The target is a member of the cut domain family from the nematode Caenorhabditis briggsae, and the sequence used here may be just one domain of the protein. Its binding site draws on two stretches far apart along the chain: an earlier one rich in loops and a later, mostly helical one.

Target sequence: MAPLEDGVVLNTKSLCDSISREMKARKITQKVFAKKVANLSHYYLPRILRAPMPWENVSSLGRMTYIRLHNWIQLPEKERMEIVNCVLPKKKASMRLSKPKRRTMKFTEVQKKALNAIFEVTEKPPRETMQMISEHLQLEFKTVLNYFNRNRQRQLDLQRQQIQTENQ

The starting design is a minibinder of 72 residues: SEEQERRIRATARRLGAVIRRYGRTLNLLDRALKIRSRAERDRLVAKYQRIAGELEKRQSALLKELIRVIEE

The two are predicted to dock like this:
């Protein structure tokens, strides 16, 4: 991702209007755009496009999202579509087979302690907060979402066991 | 250490309070986006976007602090 020059201010409203027009014109789904261009969950992207935050109100992390959008819309159409249509070739599948990373999740101690501490005080944070957590902890959004979903379910299961024991 | 664990919990509690306010503000923003009067909609959307932006910055700062305390 190319950084913006110092002192540049993005008009986030105009930017998101341009993005929405281009997505409609090229029939790019929000799911594809979120993954290939914005590096966001596709559930979070619609709010950004519909109600973008004025630049002066955006956190430094939030600004990275708008910078990714800005950099993409500035590309020639051919390059924009190459990014959107990029798929991994089958030849890279052999590399994945030699180092499978499917559902084996190894949180670092810092990641584990931070996620646990946050879960203790809020079990279902907004999706926007989970996006922020994922960026700060250098985890994928889906990994963070699954952490909170799993821990909520585990807590419910433990509560059901306690109710069953007390009723007997 | 016990002091470190106390600081982690204290920072997380502050973060949790900000997260809850942020969630409420986002719900208000979602409702405001549905208001039919353009003048009222634009006023409330701008208000809640400003508040949400402040809370996003606060969340980021507290999350950085939480990580820092954990790494001590």
């Amino acid at each position: 991702m190319a950084p913006l020059e110092d002192g540049v201010v993005l008009n986030t409203k105009s930017l998101c209007d341009s993005i929405s027009r281009e997505m409609k014109a090229r029939k790019i789904t929000q799911k594809v755009f979120a993954k290939k261009v914005a590096n966001l969950s596709h559930y979070y992207l619609p709010r950004i496009l519909r109600a973008p935050m004025p630049w002066e109100n955006v956190s430094s992390l939030g600004r990275m999202t708008y910078i990714r959008l800005h950099n993409w819309i500035q590309l020639p159409e051919k390059e924009r579509m190459e990014i959107v249509n990029c798929v991994l070739p089958k030849k890279k599948a052999s590399m994945r087979l030699s180092k499978p990373k499917r559902r084996t999740m190894k949180f670092t101690e810092v990641q584990k302690k931070a996620l646990n501490a946050i879960f203790e005080v809020t079990e279902k944070p907004p999706r926007e907060t989970m996006q922020m957590i994922s960026e700060h902890l250098q985890l994928e959004f889906k990994t963070v979402l699954n952490y909170f979903n799993r821990n909520r379910q585990r807590q419910l299961d433990l509560q059901r066991q306690q109710i069953q024991t007390e009723n007997q | 250490s016990e002091e470190q664990e106390r600081r982690i919990r204290a920072t997380a509690r502050r973060l949790g309070a900000v997260i809850r306010r942020y969630g409420r503000t986002l719900n208000l923003l979602d409702r405001a986006l549905k208001i039919r009067s353009r003048a009222e909609r634009d006023r409330l959307v701008a208000k809640y976007q400003r508040i949400a932006g402040e809370l996003e910055k606060r969340q980021s700062a507290l999350l950085k602090e939480l990580i820092r305390v954990i790494e001590e």

Two binder helices meet the target. On the first, Ala12, Leu15 and Ile19 lie against target residues between Ala117 and Thr129. On the second, Leu63, Leu66, Ile67 and Ile70 cover a largely nonpolar surface that includes target Val110, Ala114, Met132 and Leu137. All structures here are predictions, and each outcome comes from comparing computed interfaces, with nothing measured. Every round makes one or more swaps in the parent sequence, the best design up to that point.

What does Gln59Tyr/Ser60Asn/Glu71Phe do to the starting design? It ranks far lower. In the parent sequence, Gln59 and Ser60 hydrogen bond to target Thr129 and His136 respectively, and Glu71 rests on target Val110. With three larger side chains, the binder can no longer be placed reliably, so there are no new contacts to interpret and no single swap to blame.

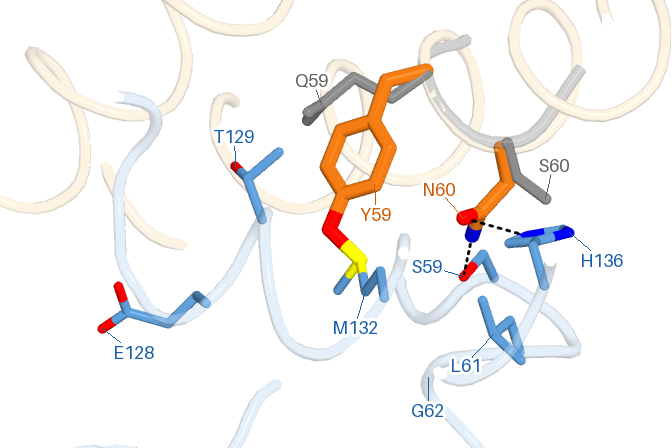
Ser60Asn and Gln59Tyr near target Thr129, Met132 and His136, with old side chains in gray, new ones in orange and target residues in blue. Only one of the repeated predictions is pictured each time, with dashes for its possible hydrogen bonds; some don't hold up in repeat predictions, and the text doesn't count them.

How does Gln49Asp fare on its own? It is predicted to be beneficial. The glutamine hydrogen bonds to the backbone of target Ala51 and Pro52 and lies against Met53 and Pro54. The shorter, negatively charged aspartate gives all this up and only grazes target Tyr44, while binder Leu33 leaves target Ala51. These contacts do not explain the gain, but Asp49 joins the parent sequence.

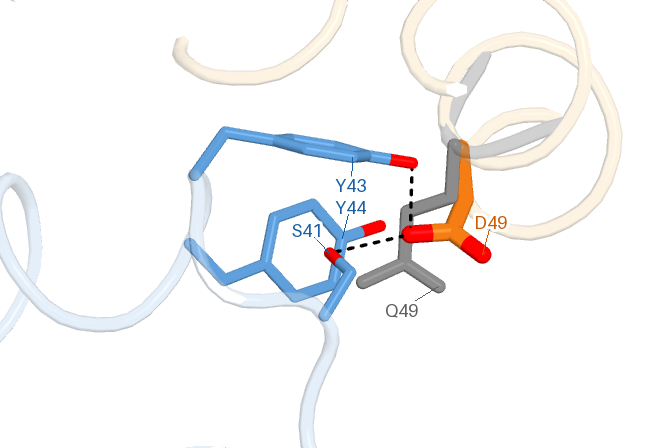
Gln49Asp beside target Ser41, Tyr43 and Tyr44, with the old binder laid onto the new pose.

What comes of adding Ala46Leu/Ser60Asp/Lys64Asp? The design ranks higher, and all three swaps are carried forward. Leu46 reaches target Leu61, where alanine had no lasting contact. Asp60 keeps the serine's hydrogen bond to target His136 and adds a salt bridge to target Lys31, and Asp64 also hydrogen bonds to that histidine. Elsewhere, binder Asp30, Leu33 and Arg38 gain contacts with target Tyr43, Tyr44 and Glu56 respectively. Charge pairing and extra packing may both help, though this round cannot separate them.

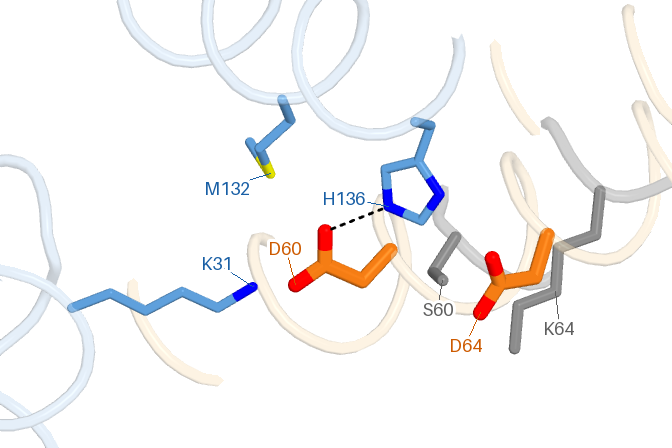
Ser60Asp and Lys64Asp with target Lys31, Met132 and His136.

Does Asp64Tyr make a difference? It is predicted to be neutral, so the parent sequence keeps its aspartate. The tyrosine loses the hydrogen bond to target His136 and only brushes that residue, which suggests that this particular bond contributes little.

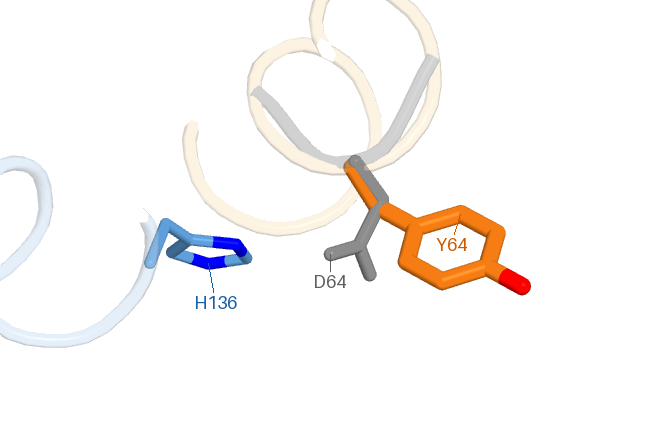
Asp64Tyr next to target His136.

Where does Arg41Trp/Asp49Gly/Asp60Gln land? It is inferior by the score. In the current parent sequence, Asp49 sits among target Leu40, Ser41 and Tyr44, hydrogen bonding to both the side chain and backbone of Ser41; glycine retains just a faint contact with Tyr44. Trp41 lies on target Arg50, abandoning the arginine's contacts with target Met53 and Asn57. Gln60 rests against target Met132 and His136 without the salt bridge to Lys31. Three polar attachments disappear together, and any of them could account for the drop.

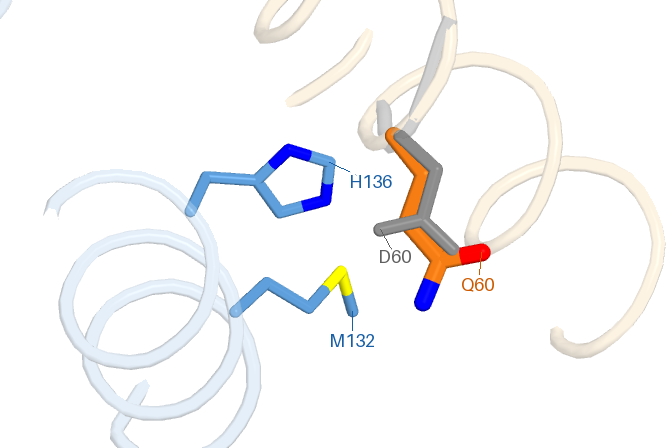
Asp60Gln by target Met132 and His136, with the old binder superimposed on the new pose.

What about Glu56Asp/Gln59Ser/Leu63Asn? This set is expected to reduce affinity. Binder Glu56 hydrogen bonds to the backbone of target His42 and Tyr43, whereas the shorter aspartate bonds only to His42. Ser59 bonds to target His136 in place of Thr129. Leu63 covers target Met132, Ile133 and His136, but polar asparagine keeps only the histidine. The whole binder shifts, and its Ala12 and Leu15 lose their original packing, so the cost may extend well beyond the swapped positions.

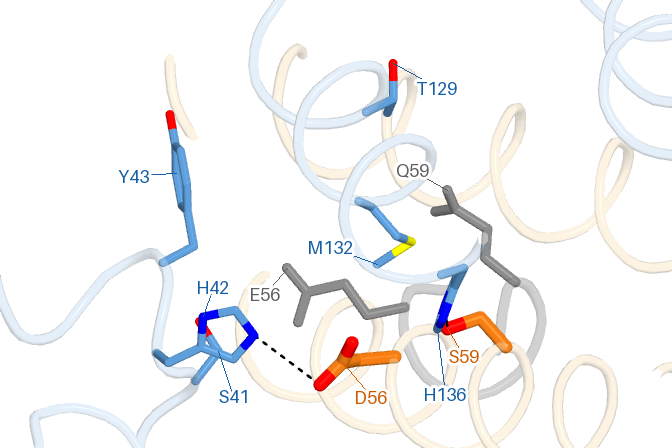
Glu56Asp and Gln59Ser among target His42, Tyr43, Thr129, Met132 and His136.

What is the effect of Arg41Leu alone? The design is much less likely to bind, by the model. Arginine lies along target Met53 and hydrogen bonds to the backbone of target Asn57. Leucine has no side-chain donor and hardly reaches the methionine, and binder Leu29 also loses target Tyr44. This single swap suggests that the position needs arginine's combination of length and a polar tip, which the earlier tryptophan also lacks.

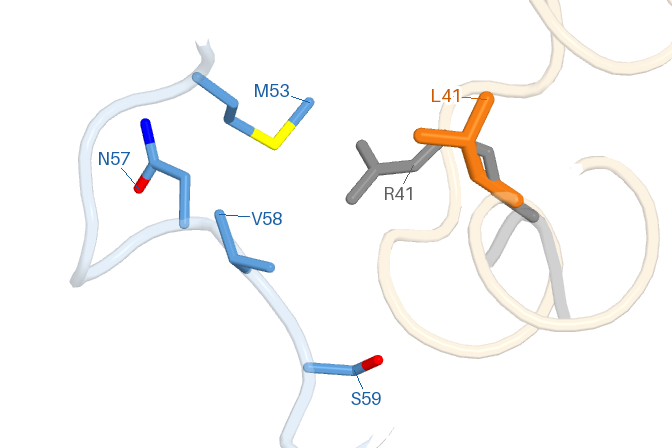
Arg41Leu facing target Met53, Asn57, Val58 and Ser59.

What if Asp64Lys restores the starting residue? The ranking is about the same, and Asp64 stays. Lysine still leans on target His136, without the hydrogen bond. With acidic, basic and aromatic residues performing alike here, the earlier gain from Ala46Leu/Ser60Asp/Lys64Asp probably owes more to position 46, position 60 or both.

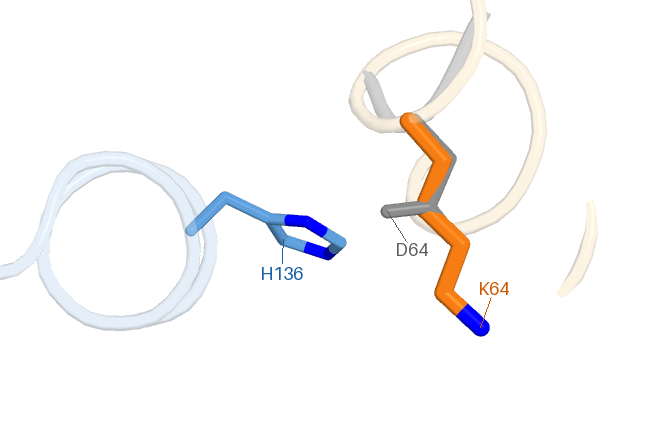
Asp64Lys alongside target His136.

How does the design respond to Arg38Ile/Asp49Thr/Asp64Ser? The combination is predicted to be strongly deleterious. Ile38 touches target Asn57 and Ser59, but its side chain cannot replace arginine's hydrogen bond to the backbone of target Glu56. Thr49 contacts target Tyr43 and Tyr44 and loses the bonds to Ser41, while Ser64 still bonds to target His136. Since position 64 has been tolerant, the swaps at 38 and 49 are the likelier causes.

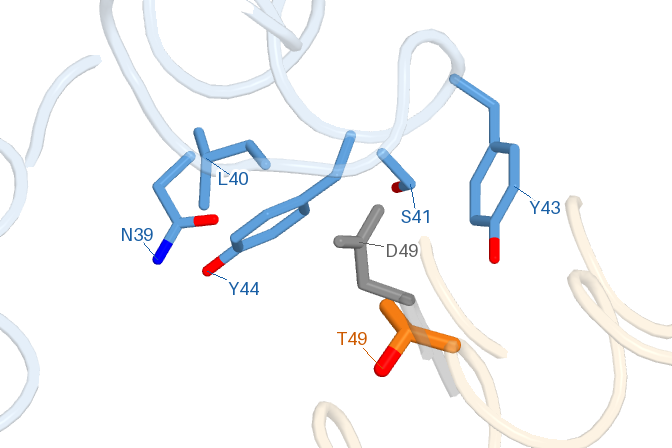
Asp49Thr near target Leu40, Ser41, Tyr43 and Tyr44.

What happens with Asp60Ile/Leu63Ala/Ile70Phe? The result ranks lower. Ile60 lies against target Met132 and His136 but forms neither of aspartate's polar links. Ala63 makes no lasting contact, leaving the leucine's patch on the target uncovered. Phe70 stays on target Lys113 and Ala114 and trades Val110 for Ala117. The lost salt bridge and the lost nonpolar packing are both plausible costs.

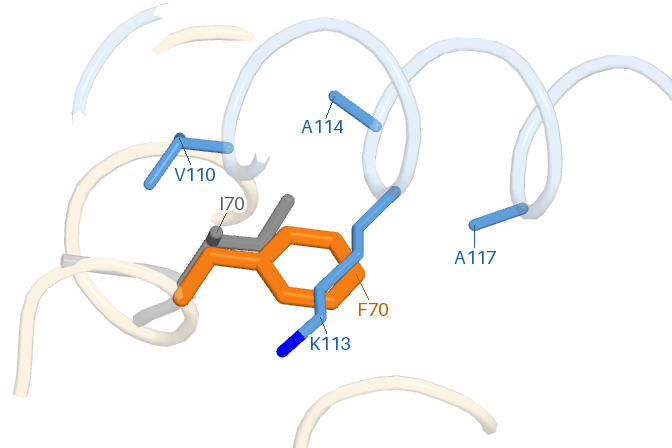
Ile70Phe against target Val110, Lys113, Ala114 and Ala117.

Does Leu46Asn change the picture? Affinity is expected to stay about the same, and the parent sequence retains leucine. Asparagine is polar but similar in size, and it still meets target Leu61, so a hydrophobic side chain seems optional here. Binder Leu29 loses target Tyr44, as it does with Arg41Leu, making that loss an unlikely explanation for the steep fall in that round.

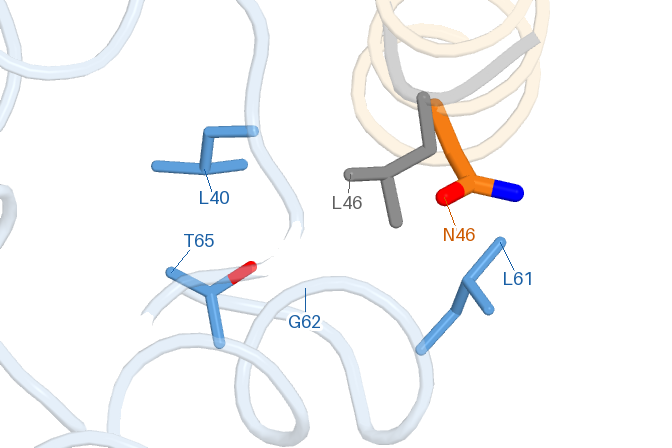
Leu46Asn with target Leu40, Leu61, Gly62 and Thr65.

How does Ala12Phe/Leu29Val/Leu46Tyr compare? By the score, it is inferior. Phe12 contacts target Ala117 and Val121 just as alanine does, and the smaller Val29 keeps target Tyr43 but loses Tyr44. Tyr46 leaves target Leu61 for Leu40, Tyr44, Gly62 and Thr65, hydrogen bonding to the threonine. Binder Asp49 meanwhile loses target Leu40, perhaps crowded by the new ring. Whichever swap is responsible, extra contacts at one position do not guarantee a better design.

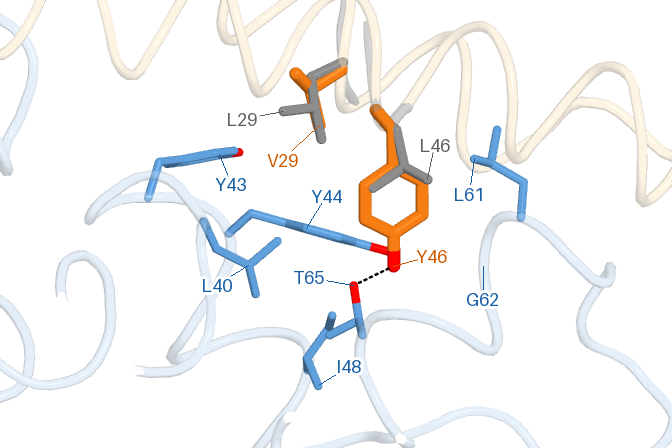
Leu46Tyr and Leu29Val amid target Leu40, Tyr43, Tyr44, Leu61 and Thr65.

And Leu29Trp/Asp42His/Ile70Glu? Together they make binding less likely, by the model. Asp42 hydrogen bonds to the side chain and backbone of target Ser59, whereas histidine finds no stable partner. Trp29 keeps target Tyr44 but loses Tyr43. Glu70 retains only target Lys113, giving up Val110 and Ala114, nonpolar neighbors that probably suit isoleucine better than a carboxylate. Binder Arg41 also loses its bond to target Asn57.

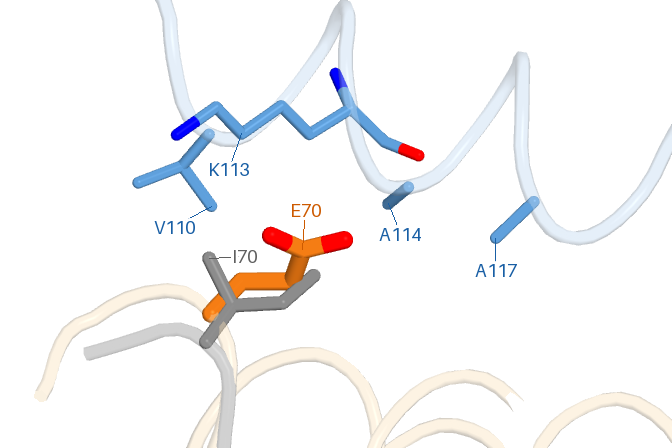
Ile70Glu near target Val110, Lys113 and Ala114, with the old binder overlaid on the new pose.

Which way does Asp30Glu/Ala52Met/Ile67Thr move the design? It ranks lower. Glu30 keeps the hydrogen bond to target Tyr43 and adds a salt bridge to Arg47, and Met52 also reaches that tyrosine. However, binder Leu29 and Glu56 lose contacts with it, and Thr67 only skims the target where isoleucine rests on His136 and Leu137. The additions may be displacing useful contacts, or the smaller, polar threonine may cost more than they bring.

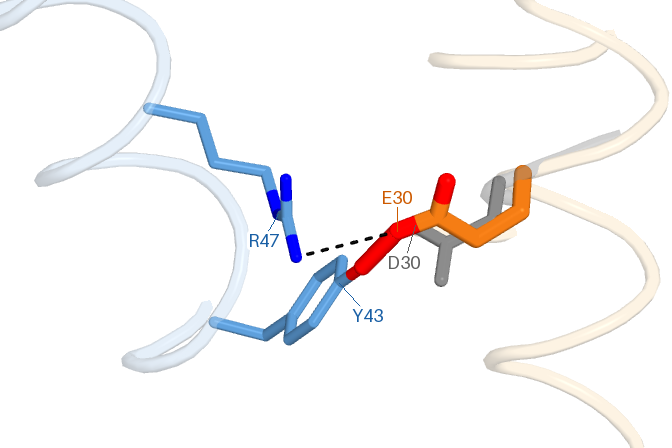
Asp30Glu with target Tyr43 and Arg47.

What follows from Ala12Gly/Glu56Met/Glu71Ile? The predicted effect is deleterious. Gly12 loses nearly all of alanine's packing on target Ala117 and Val121, and glycine generally destabilizes helices. Met56 turns to target Glu128 and Met132, giving up the backbone bonds to His42 and Tyr43. Ile71 keeps target Val110 and adds Met64, but binder Asp60 loses its salt bridge. The new packing apparently fails to cover these losses.

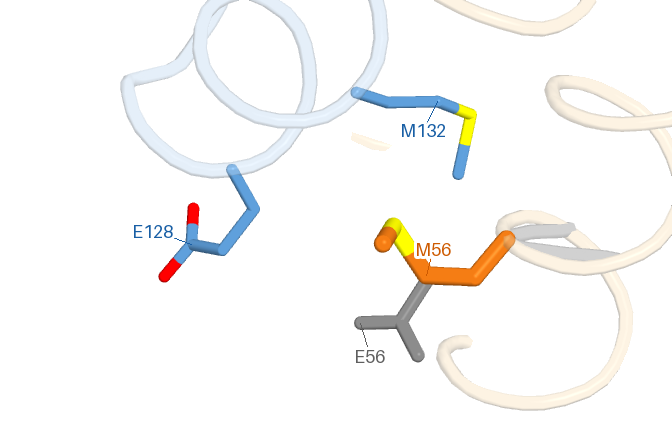
Glu56Met beside target Glu128 and Met132, with the old binder aligned to the new pose.

How does Arg41Trp/Leu66Val/Glu71Tyr turn out? It is expected to reduce affinity. Trp41 makes only glancing contact with target Tyr44 and Met53, and its binder neighbors Arg38 and Asp42 lose their bonds to the target backbone. Val66 holds target Ala114 but falls short of Ile118, while Tyr71 stays on target Val110. The result fits a need for arginine at 41, although shortening Leu66 may contribute.

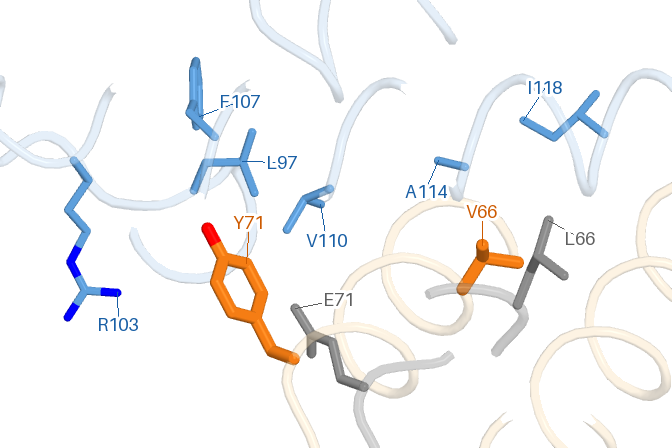
Glu71Tyr and Leu66Val around target Phe107, Val110, Ala114 and Ile118.

What does Asp49His/Asp60Gly/Ile70Gln bring? This design is far inferior by the score. His49 lies on target Met53, away from Ser41. Gly60 has no side chain to pair with target Lys31, and Gln70 bonds to the backbone of target Val110 but loses Ala114. The binder shifts, pulling its Leu26 and Leu29 off target Tyr43, which suggests that one or both aspartates help set its position.

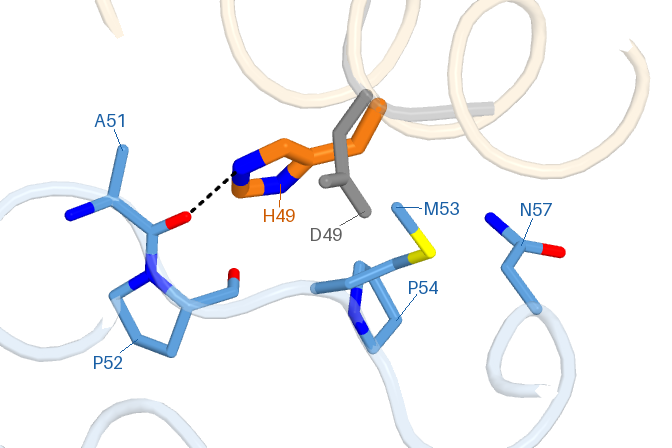
Asp49His near target Ala51, Pro52, Met53 and Pro54, with the old binder laid onto the new pose.

The best design is therefore Ala46Leu/Gln49Asp/Ser60Asp/Lys64Asp. It ranks far higher than the start, and its interface is predicted with confidence.

Final sequence: SEEQERRIRATARRLGAVIRRYGRTLNLLDRALKIRSRAERDRLVLKYDRIAGELEKRQDALLDELIRVIEE

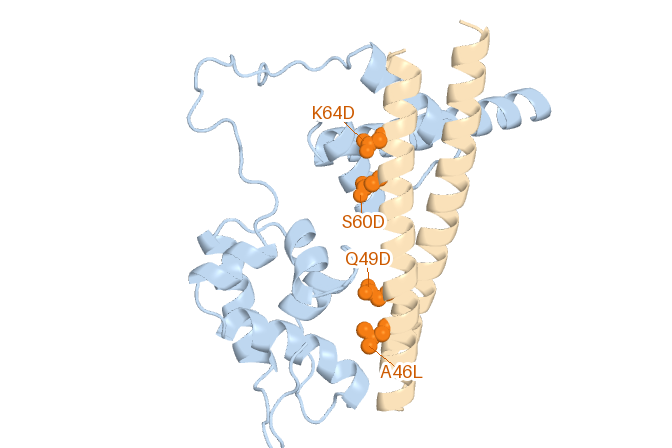
The final complex, with the target in pale blue, the binder in pale orange and side chains that differ from the start as orange spheres.

Against this target, the predictions favor a binder that offers polar side chains to the loops and nonpolar ones to the helical surface. The clearest evidence, from single swaps, supports arginine at 41, reaching target Met53 and the Asn57 backbone, and aspartate at 49, which ends up bonded to target Ser41. Combined swaps point more tentatively to binder Asp60 for target Lys31 and His136, binder Glu56 for the target backbone at His42 and Tyr43, and binder Arg38 and Asp42 for the loop from target Glu56 to Ser59.

With the same caution, the predictions favor keeping alanine at binder position 12 and full-sized aliphatic side chains at 29, 63, 66, 67 and 70. There is more freedom at 64, which accepts aspartate, lysine or tyrosine, and at 46, which accepts leucine or asparagine. The changes to avoid are replacing the charged anchors with nonpolar or bulky residues, shrinking the aliphatic side chains or making them polar, and adding contacts at the expense of existing hydrogen bonds to the target's loops.